Researcher: The target is the lipopolysaccharide export protein LptA from Halomonas: MKAIIYTALFSTTLFALTMPLSALAQTSQQAPVEVEADRLDLDQRAGTAVYTGDVDIRQGEMQLRGERVEIERNEAGELSKATSTGERAYLRHQVEGQDGPTEGWARRIIYHVAERRVELIDQAELIQLEDTFTGGRLEYFIDREVIQARSDVDGSEPQRIRMTLQPEQ

The starting design is an 82-residue minibinder: NSEEESEEERRRRFQEMLIAIAELIESQQPDLEIEIDFDDDGKISIEFSGGKPTAENGALFLLLYFFFNAEEEEEEEEEEEQ

Predicted starting complex, target first:
């Protein structure tokens, strides 16, 4: 028992220190996370990481861009939320085998990792194939590729929801 | 039985790891300069100049940060149980 535990701890630590980035990404996911930015600020007490300076984050067919991207972790230490802001921030998602990508713009884009749900807030626009959605707040569910538009009914000024759908020929 | 690593020792180890990684990246990308600033409040600033890190190297600091924070949470739970 102790020898097995010792070997597992030693191997895990050695892999983390000596493994190339691609192998680490493969252990947690199939595609590596790629980040371009000018600056990274870490706050150990808040448990946050903030990239700034024309940020571009990619993983597989998912891309998030903004002037600032804040990344948070949950109580288990796993990535839980990524918030991109800009004038406007940008989202792209392409599912393998789909005709085209889903693209989105908003002043704030929030990716909720566990729910695989994206919120686009303030001047939000989503384009899926030839369908266009605009509003103050849109939601995109990555696994179902479903777009939901919501009026803000909590006392904030509501924004008109507009849809432009292309009929099937 | 294992002894808990002090918060100061854990923080110093993480800082040394960040510096070592920055030096490794600079050896791979000689035109890139990486500046790291550590403050007393546990905030760390990492700036890239002369160029940008490769996309893989840009993500590396984030991955190490998450790994370190997972270890930190485990130690905090043990302290609360005292």
């Amino acid at each position: 028992m102790k020898a097995i535990i010792y070997t597992a701890l030693f191997s895990t630590t050695l892999f983390a220190l000596t493994m190339p980035l691609s192998a680490l990404a493969q252990t947690s996911q199939q595609a590596p996370v790629e980040v371009e930015a000018d600056r990274l600020d870490l706050d150990q007490r808040a448990g946050t990481a903030v990239y700034t300076g024309d940020v571009d984050i990619r993983q597989g067919e998912m891309q998030l861009r903004g002037e600032r991207v804040e990344i948070e972790r949950n109580e288990a230490g796993e990535l839980s939320k990524a918030t991109s802001t800009g004038e406007r921030a940008y989202l792209r998602h392409q599912v393998e085998g789909q005709d085209g990508p889903t693209e989105g713009w908003a002043r704030r884009i929030i990716y909720h990792v566990a729910e695989r749900r994206v919120e686009l807030i303030d001047q939000a626009e989503l384009i899926q194939l030839e369908d266009t959605f605009t509003g103050g707040r849109l939601e995109y569910f990555i696994d179902r590729e479903v777009i939901q538009a919501r009026s803000d009914v909590d006392g904030s000024e509501p924004q008109r929801i507009r849809m432009t759908l292309q009929p099937e020929q | 039985n294992s002894e808990e690593e002090s918060e100061e020792e854990r923080r110093r180890r993480f800082q040394e790891m960040l510096i070592a990684i920055a030096e490794l990246i600079e050896s791979q990308q000689p035109d890139l300069e990486i500046e790291i600033d550590f403050d007393d409040d546990g905030k760390i600033s990492i700036e890239f100049s002369g160029g940008k890190p490769t996309a893989e190297n840009g993500a590396l600091f984030l991955l190490l940060y998450f790994f370190f924070n997972a270890e930190e949470e485990e130690e905090e739970e043990e302290e609360e149980e005292q």

Where do they meet?

Modeller: The structures and binding effects here are all computed, not measured. The binder's second strand pairs with the target's strand from Asp38 to Gln44. Its second helix lies against the target's Val35, Tyr51, Ile71 and Arg73. Each mutant is compared with the reference, the best design so far.

Researcher: Take G58A with Y65F. Gly58's backbone hydrogen-bonds to the target's Tyr51, while Tyr65 packs around Leu42 and bonds to the target backbone. True or false: these changes favor binding.

Modeller: False; predicted binding is about the same. Ala58 keeps its bond and touches Val35. Phe65 still packs but loses the hydrogen bonds, which suggests the hydroxyl is dispensable. The reference stays.

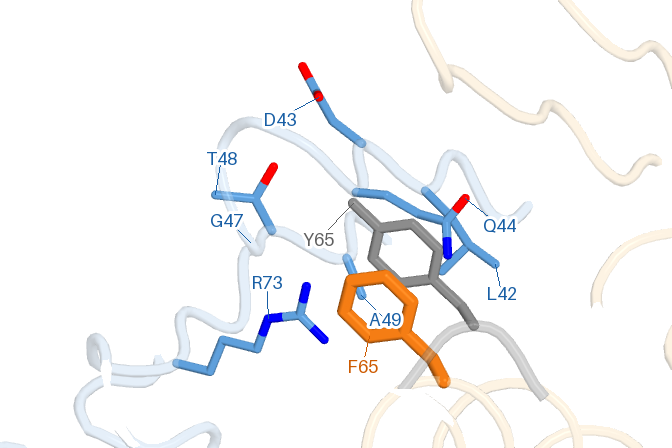
Y65F, old side chain gray and new orange, with the target's Leu42, Gln44, Thr48 and Arg73 among the residues in blue. These views use one predicted model apiece and draw its polar contacts as dashes; the text goes by what most predictions agree on, which may be fewer bonds.

Researcher: Glu73 forms a salt bridge with the target's Arg73. Your verdict on E73D: tighter, looser or the same?

Modeller: The same, as modelled, so it is not kept. The pose shifts and the shorter Asp73 has no lasting contact, so that bridge seems to matter little.

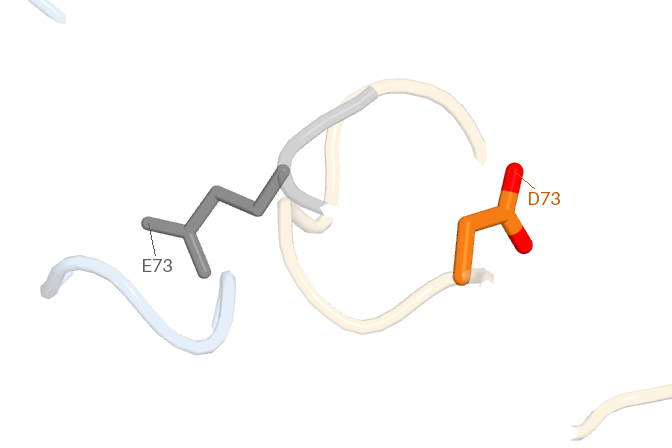
E73D, with the old binder overlaid on the new pose and no target residue near enough to draw.

Researcher: Gly42, Lys43 and Phe48 line the target's strand at Gln44, Asp43 and Asp38, and Phe66 rests on its Ile71, Arg73 and Leu79. Does binding survive G42A, K43R, F48L and F66L intact?

Modeller: No, it is predicted to weaken, in a different pose. Arg43 gains a salt bridge to Asp43, but Leu48 keeps only its backbone bond and Leu66 loses contact. Lost aromatic packing may be responsible, though no change is isolated.

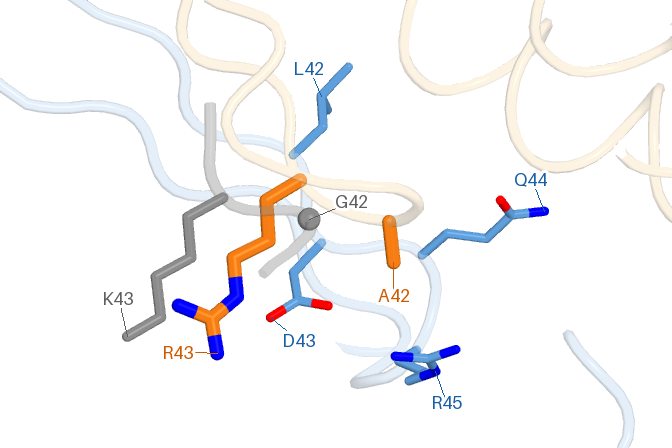
G42A and K43R beside the target's Leu42, Asp43, Gln44 and Arg45.

Researcher: Met17 grazes the target's Leu17, and Glu72 has no stable partner. With M17F and E72Q, would this be a poorer binder?

Modeller: No, about as good in the prediction. Phe17 makes no lasting contact and Gln72 only brushes the target's Gln44. Both look peripheral, and neither is kept.

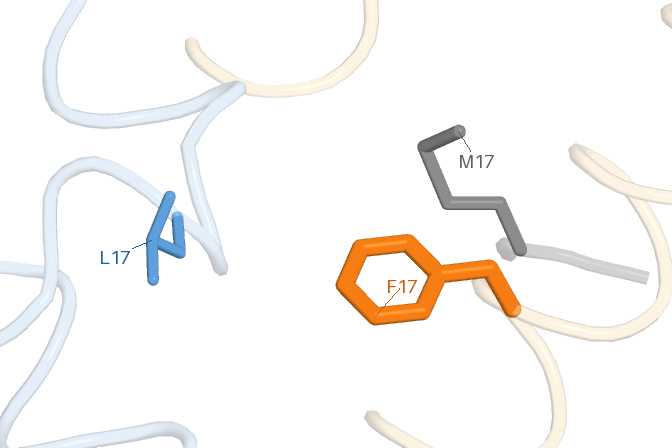
M17F near the target's Leu17.

Researcher: Asn69 lies against the target's Arg73. True or false: N69L favors binding.

Modeller: True, by prediction. Leu69 packs on both Gln44 and Arg73, and its backbone hydrogen-bonds to Arg73. These polar target residues have hydrocarbon stems, which leucine probably covers better than asparagine. Although the binder's Phe61 and Tyr65 lose some contacts, this becomes the reference.

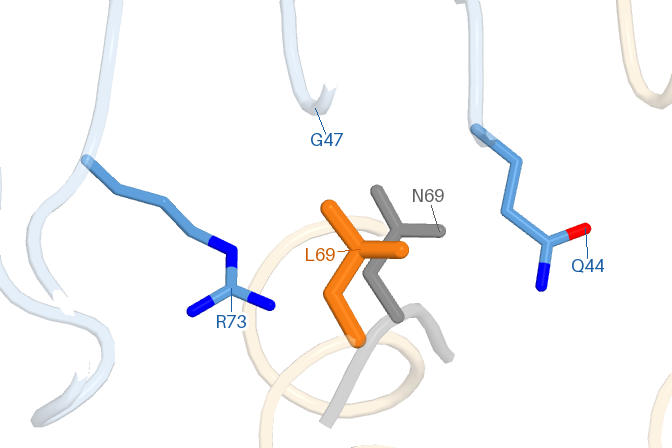
N69L with the target's Gln44, Gly47 and Arg73.

Researcher: Now E47A, E56L, L69H and E72Q. Glu47 pairs with the target's Arg39, Glu56 sits near its like-charged Glu34, Leu69 spans Gln44 and Arg73, and Glu72 bonds to Gln44. Tighter, looser or the same?

Modeller: Far looser, as computed, and the pose differs. Ala47 cannot form the salt bridge, His69 loses contact and Gln72 leaves Gln44. Those losses plausibly outweigh any relief of repulsion at position 56.

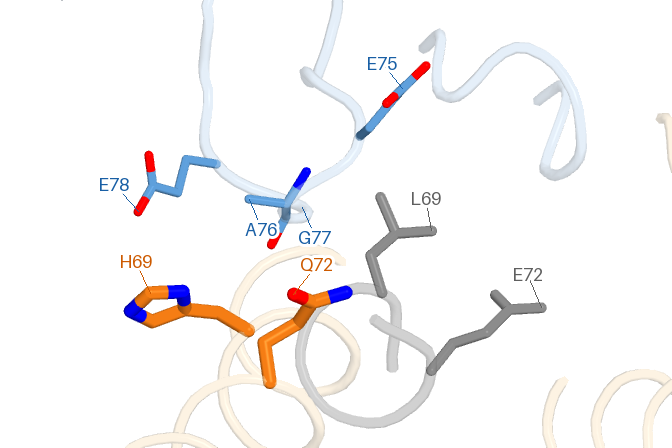
L69H and E72Q near the target's Glu75 to Glu78, with the old binder overlaid on the new pose.

Researcher: Ala59 nestles against the target's Val33, Glu34 and Val35, and Leu69 against Gln44 and Arg73. Does binding survive A59E with L69D?

Modeller: No, predicted binding weakens greatly. Asp69 gains a salt bridge to Arg73 but drops Gln44. Glu59 touches only Val33, and the binder's Ala55 and Gly58 lose their backbone bonds. A bulky charge probably suits that valine patch poorly, though either change could contribute.

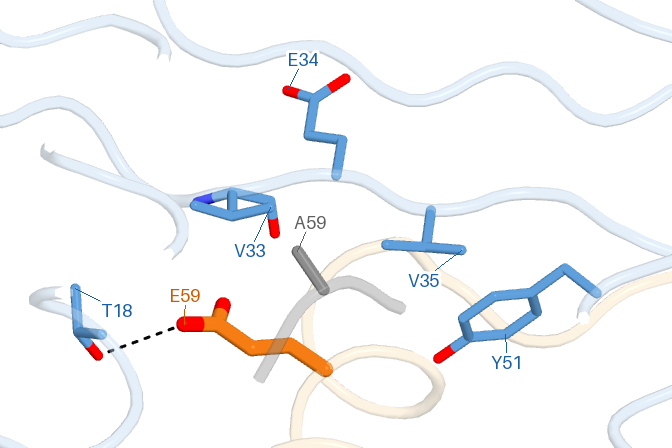
A59E with the target's Thr18, Val33, Glu34, Val35 and Tyr51.

Researcher: Suppose T54S and L69Y were present. Thr54 just brushes the target's Val35, and Leu69 covers Gln44 and Arg73. A poorer binder?

Modeller: Yes, poorer in the model. Ser54 still brushes Val35, but Tyr69 holds only Arg73, and the binder's Glu73 loses its salt bridge. The ring may fit less well than leucine.

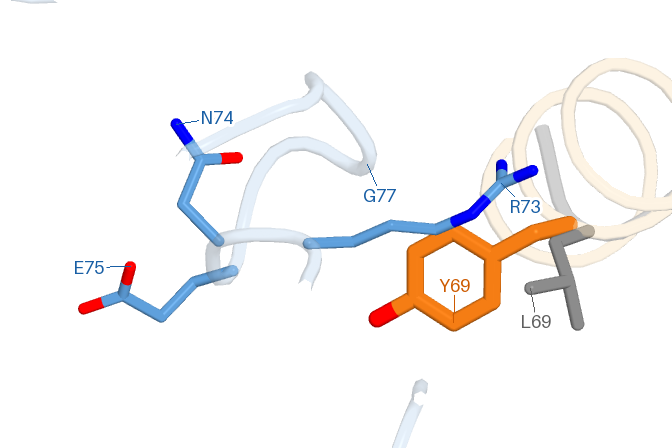
L69Y near the target's Arg73, Asn74, Glu75 and Gly77, with the old binder overlaid on the new pose.

Researcher: Phe66 packs against the target's Ile71 and Arg73. True or false: F66M favors binding.

Modeller: False; it is predicted to disfavor binding. The pose shifts, and Met66 touches Arg73 and Leu79 but not Ile71. Since leucine here also lost Ile71, phenylalanine's flat ring seems to fit better than an aliphatic chain.

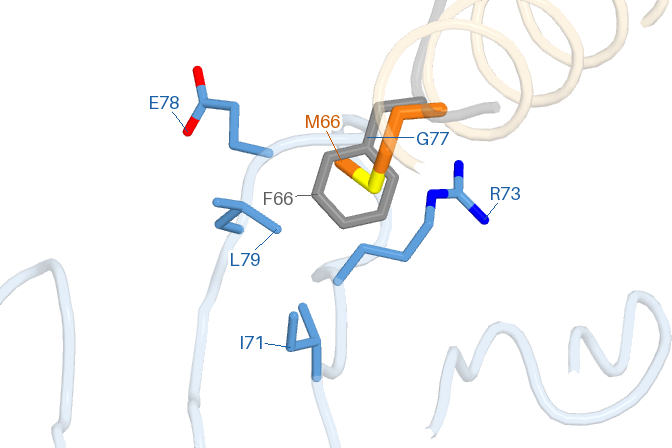
F66M with the target's Ile71, Arg73, Gly77, Glu78 and Leu79.

Researcher: Ala55 touches the target's Glu34 and shares a backbone bond with Val35; Glu77 has no regular contact. Your verdict on A55P with E77A?

Modeller: Tighter, by prediction, making this the reference. Pro55 keeps those contacts and adds the target's Glu36, while Ala77 stays off the interface. Proline may also steady the start of the helix, though the pair's effects cannot be separated.

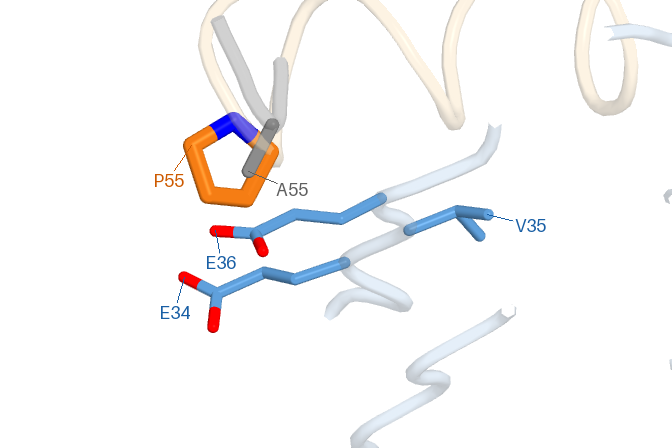
A55P against the target's Glu34, Val35 and Glu36.

Researcher: Consider S45E, K52R, Y65H and F68Y. Ser45 bonds to the target's Arg39 and Asp41, and Lys52 grazes Asp38 and Asp54. Tyr65 packs on Leu42 and bonds to nearby backbone, while Phe68 brushes Gln44. Does binding survive intact?

Modeller: Yes, and the prediction improves, so all become part of the reference. Glu45 forms a salt bridge with Arg39, despite the nearby Asp41. Arg52 pairs with Asp38, packs on Glu36 and Ala37, and bonds to the backbone of Gly53 and Asp54. His65 packs on Leu42 and Gln44 and bonds to Thr48's backbone, and Tyr68 settles on Gln44. Better charge pairing may help, but the credit belongs to the set.

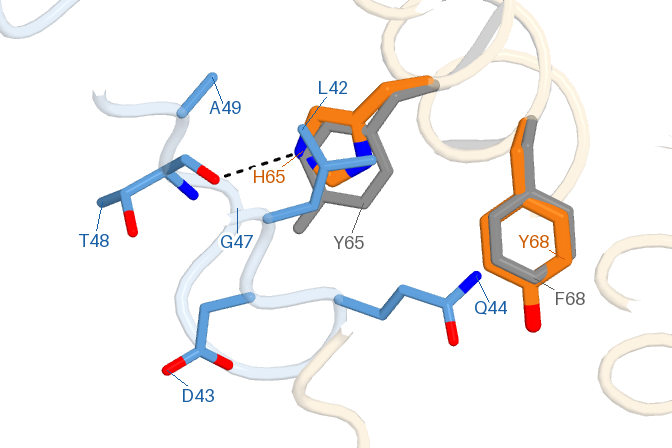
Y65H and F68Y near the target's Leu42, Gln44 and Thr48, with the old binder overlaid on the new pose.

Researcher: Leu64 has no consistent target contact. Would L64A make a poorer binder?

Modeller: No, predicted binding holds level and the reference stands. Ala64 is also off the interface, and the packing lost at the binder's Ala59, His65 and Leu69 apparently costs little.

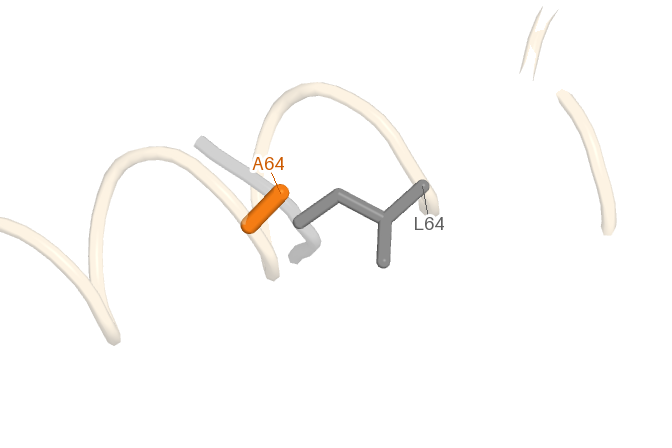
L64A, with no target residue near enough to draw.

Researcher: Phe48 holds the target's Asp38, and Phe66 its Ile71 and Arg73. Phe61 grazes Leu40 and Leu42, and Ala70 grazes Arg73. True or false: F48R, F61V, F66W and A70E together favor binding.

Modeller: False; predicted binding is far worse. No reliable pose emerges, so contacts cannot explain it. Replacing three phenylalanines at once may disturb the fold as well as the interface.

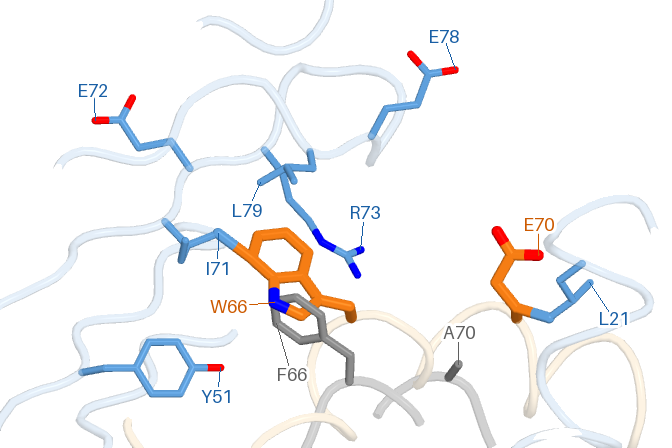
F66W and A70E with target residues including Tyr51, Ile71, Arg73 and Leu79.

Researcher: Neither Gln28 nor Leu63 keeps contact with the target. Q28E with L63Y: tighter, looser or the same?

Modeller: The same, as computed, so neither is kept. Glu28 stays clear. Tyr63 reaches the target's Leu21 and Val33 and bonds to Val33's backbone, but the binder's Ala59 loses Val35, perhaps offsetting the gain.

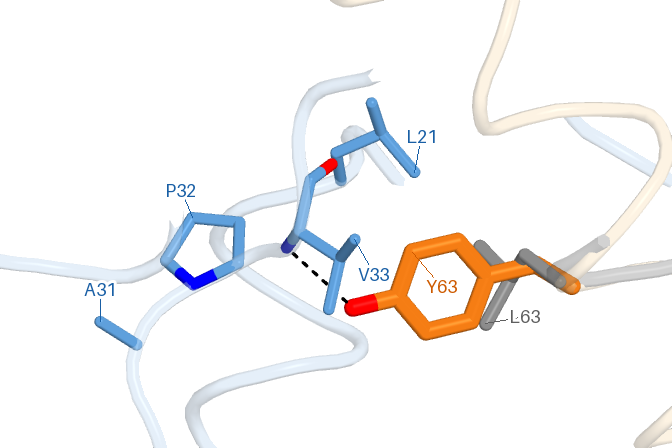
L63Y near the target's Leu21, Ala31, Pro32 and Val33, with the old binder overlaid on the new pose.

Researcher: Glu16 has no stable contact, Asp41 skims the target's Arg45, Phe48 holds Asp38 and Tyr68 rests on Gln44. Does binding survive E16L, D41W, F48S and Y68S?

Modeller: No, it weakens sharply in the prediction, and the pose shifts. Leu16 stays clear and Trp41's backbone bonds to Arg45. Ser48 hydrogen-bonds to Asp38 without packing on it, and Ser68 trades Gln44 for Leu42. Losing both rings is a plausible cause.

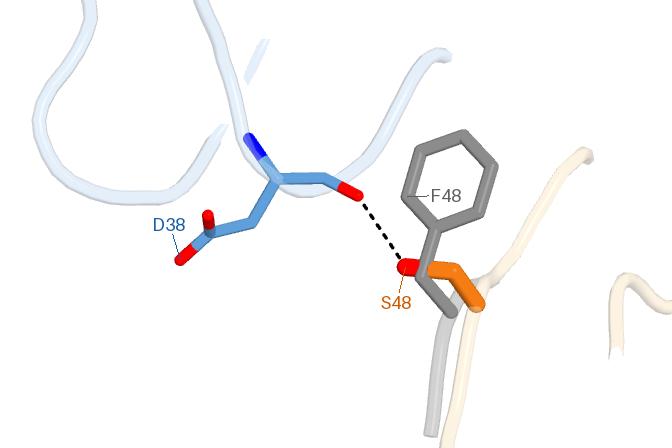
F48S beside the target's Asp38, with the old binder overlaid on the new pose.

Researcher: Which design is best overall?

Modeller: The one carrying S45E, K52R, A55P, Y65H, F68Y, N69L and E77A, predicted to bind far better than the start, with a confidently modelled interface: NSEEESEEERRRRFQEMLIAIAELIESQQPDLEIEIDFDDDGKIEIEFSGGRPTPENGALFLLLHFFYLAEEEEEEAEEEEQ

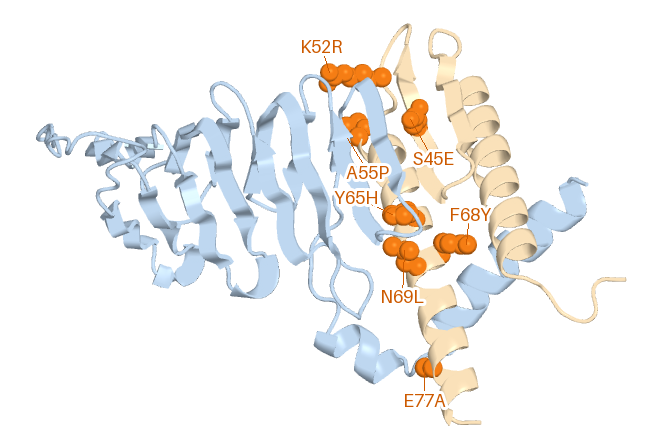
The final complex, target pale blue and binder pale orange, with side chains that differ from the start as orange spheres.

Researcher: What does this target want from a binder?

Modeller: The predictions favor a strand paired through binder positions 42, 44, 46 and 48, with isoleucines against the target's Leu40 and Leu42. On the helix, they favor Leu62 and Phe66 over the target's Ile71, and Leu69 across its Gln44 and Arg73. Only positions 66 and 69 have single changes supporting them.

From combined changes, they favor acids at binder positions 45 and 47 facing the target's Arg39, arginine at 52 facing its Asp38, proline at 55, and rings at 65 and 68. Avoid a bulky charge at 59 and replacements for Phe48, Phe66 or Leu69: every mutant with one of these is predicted to bind worse, even when it gains a salt bridge.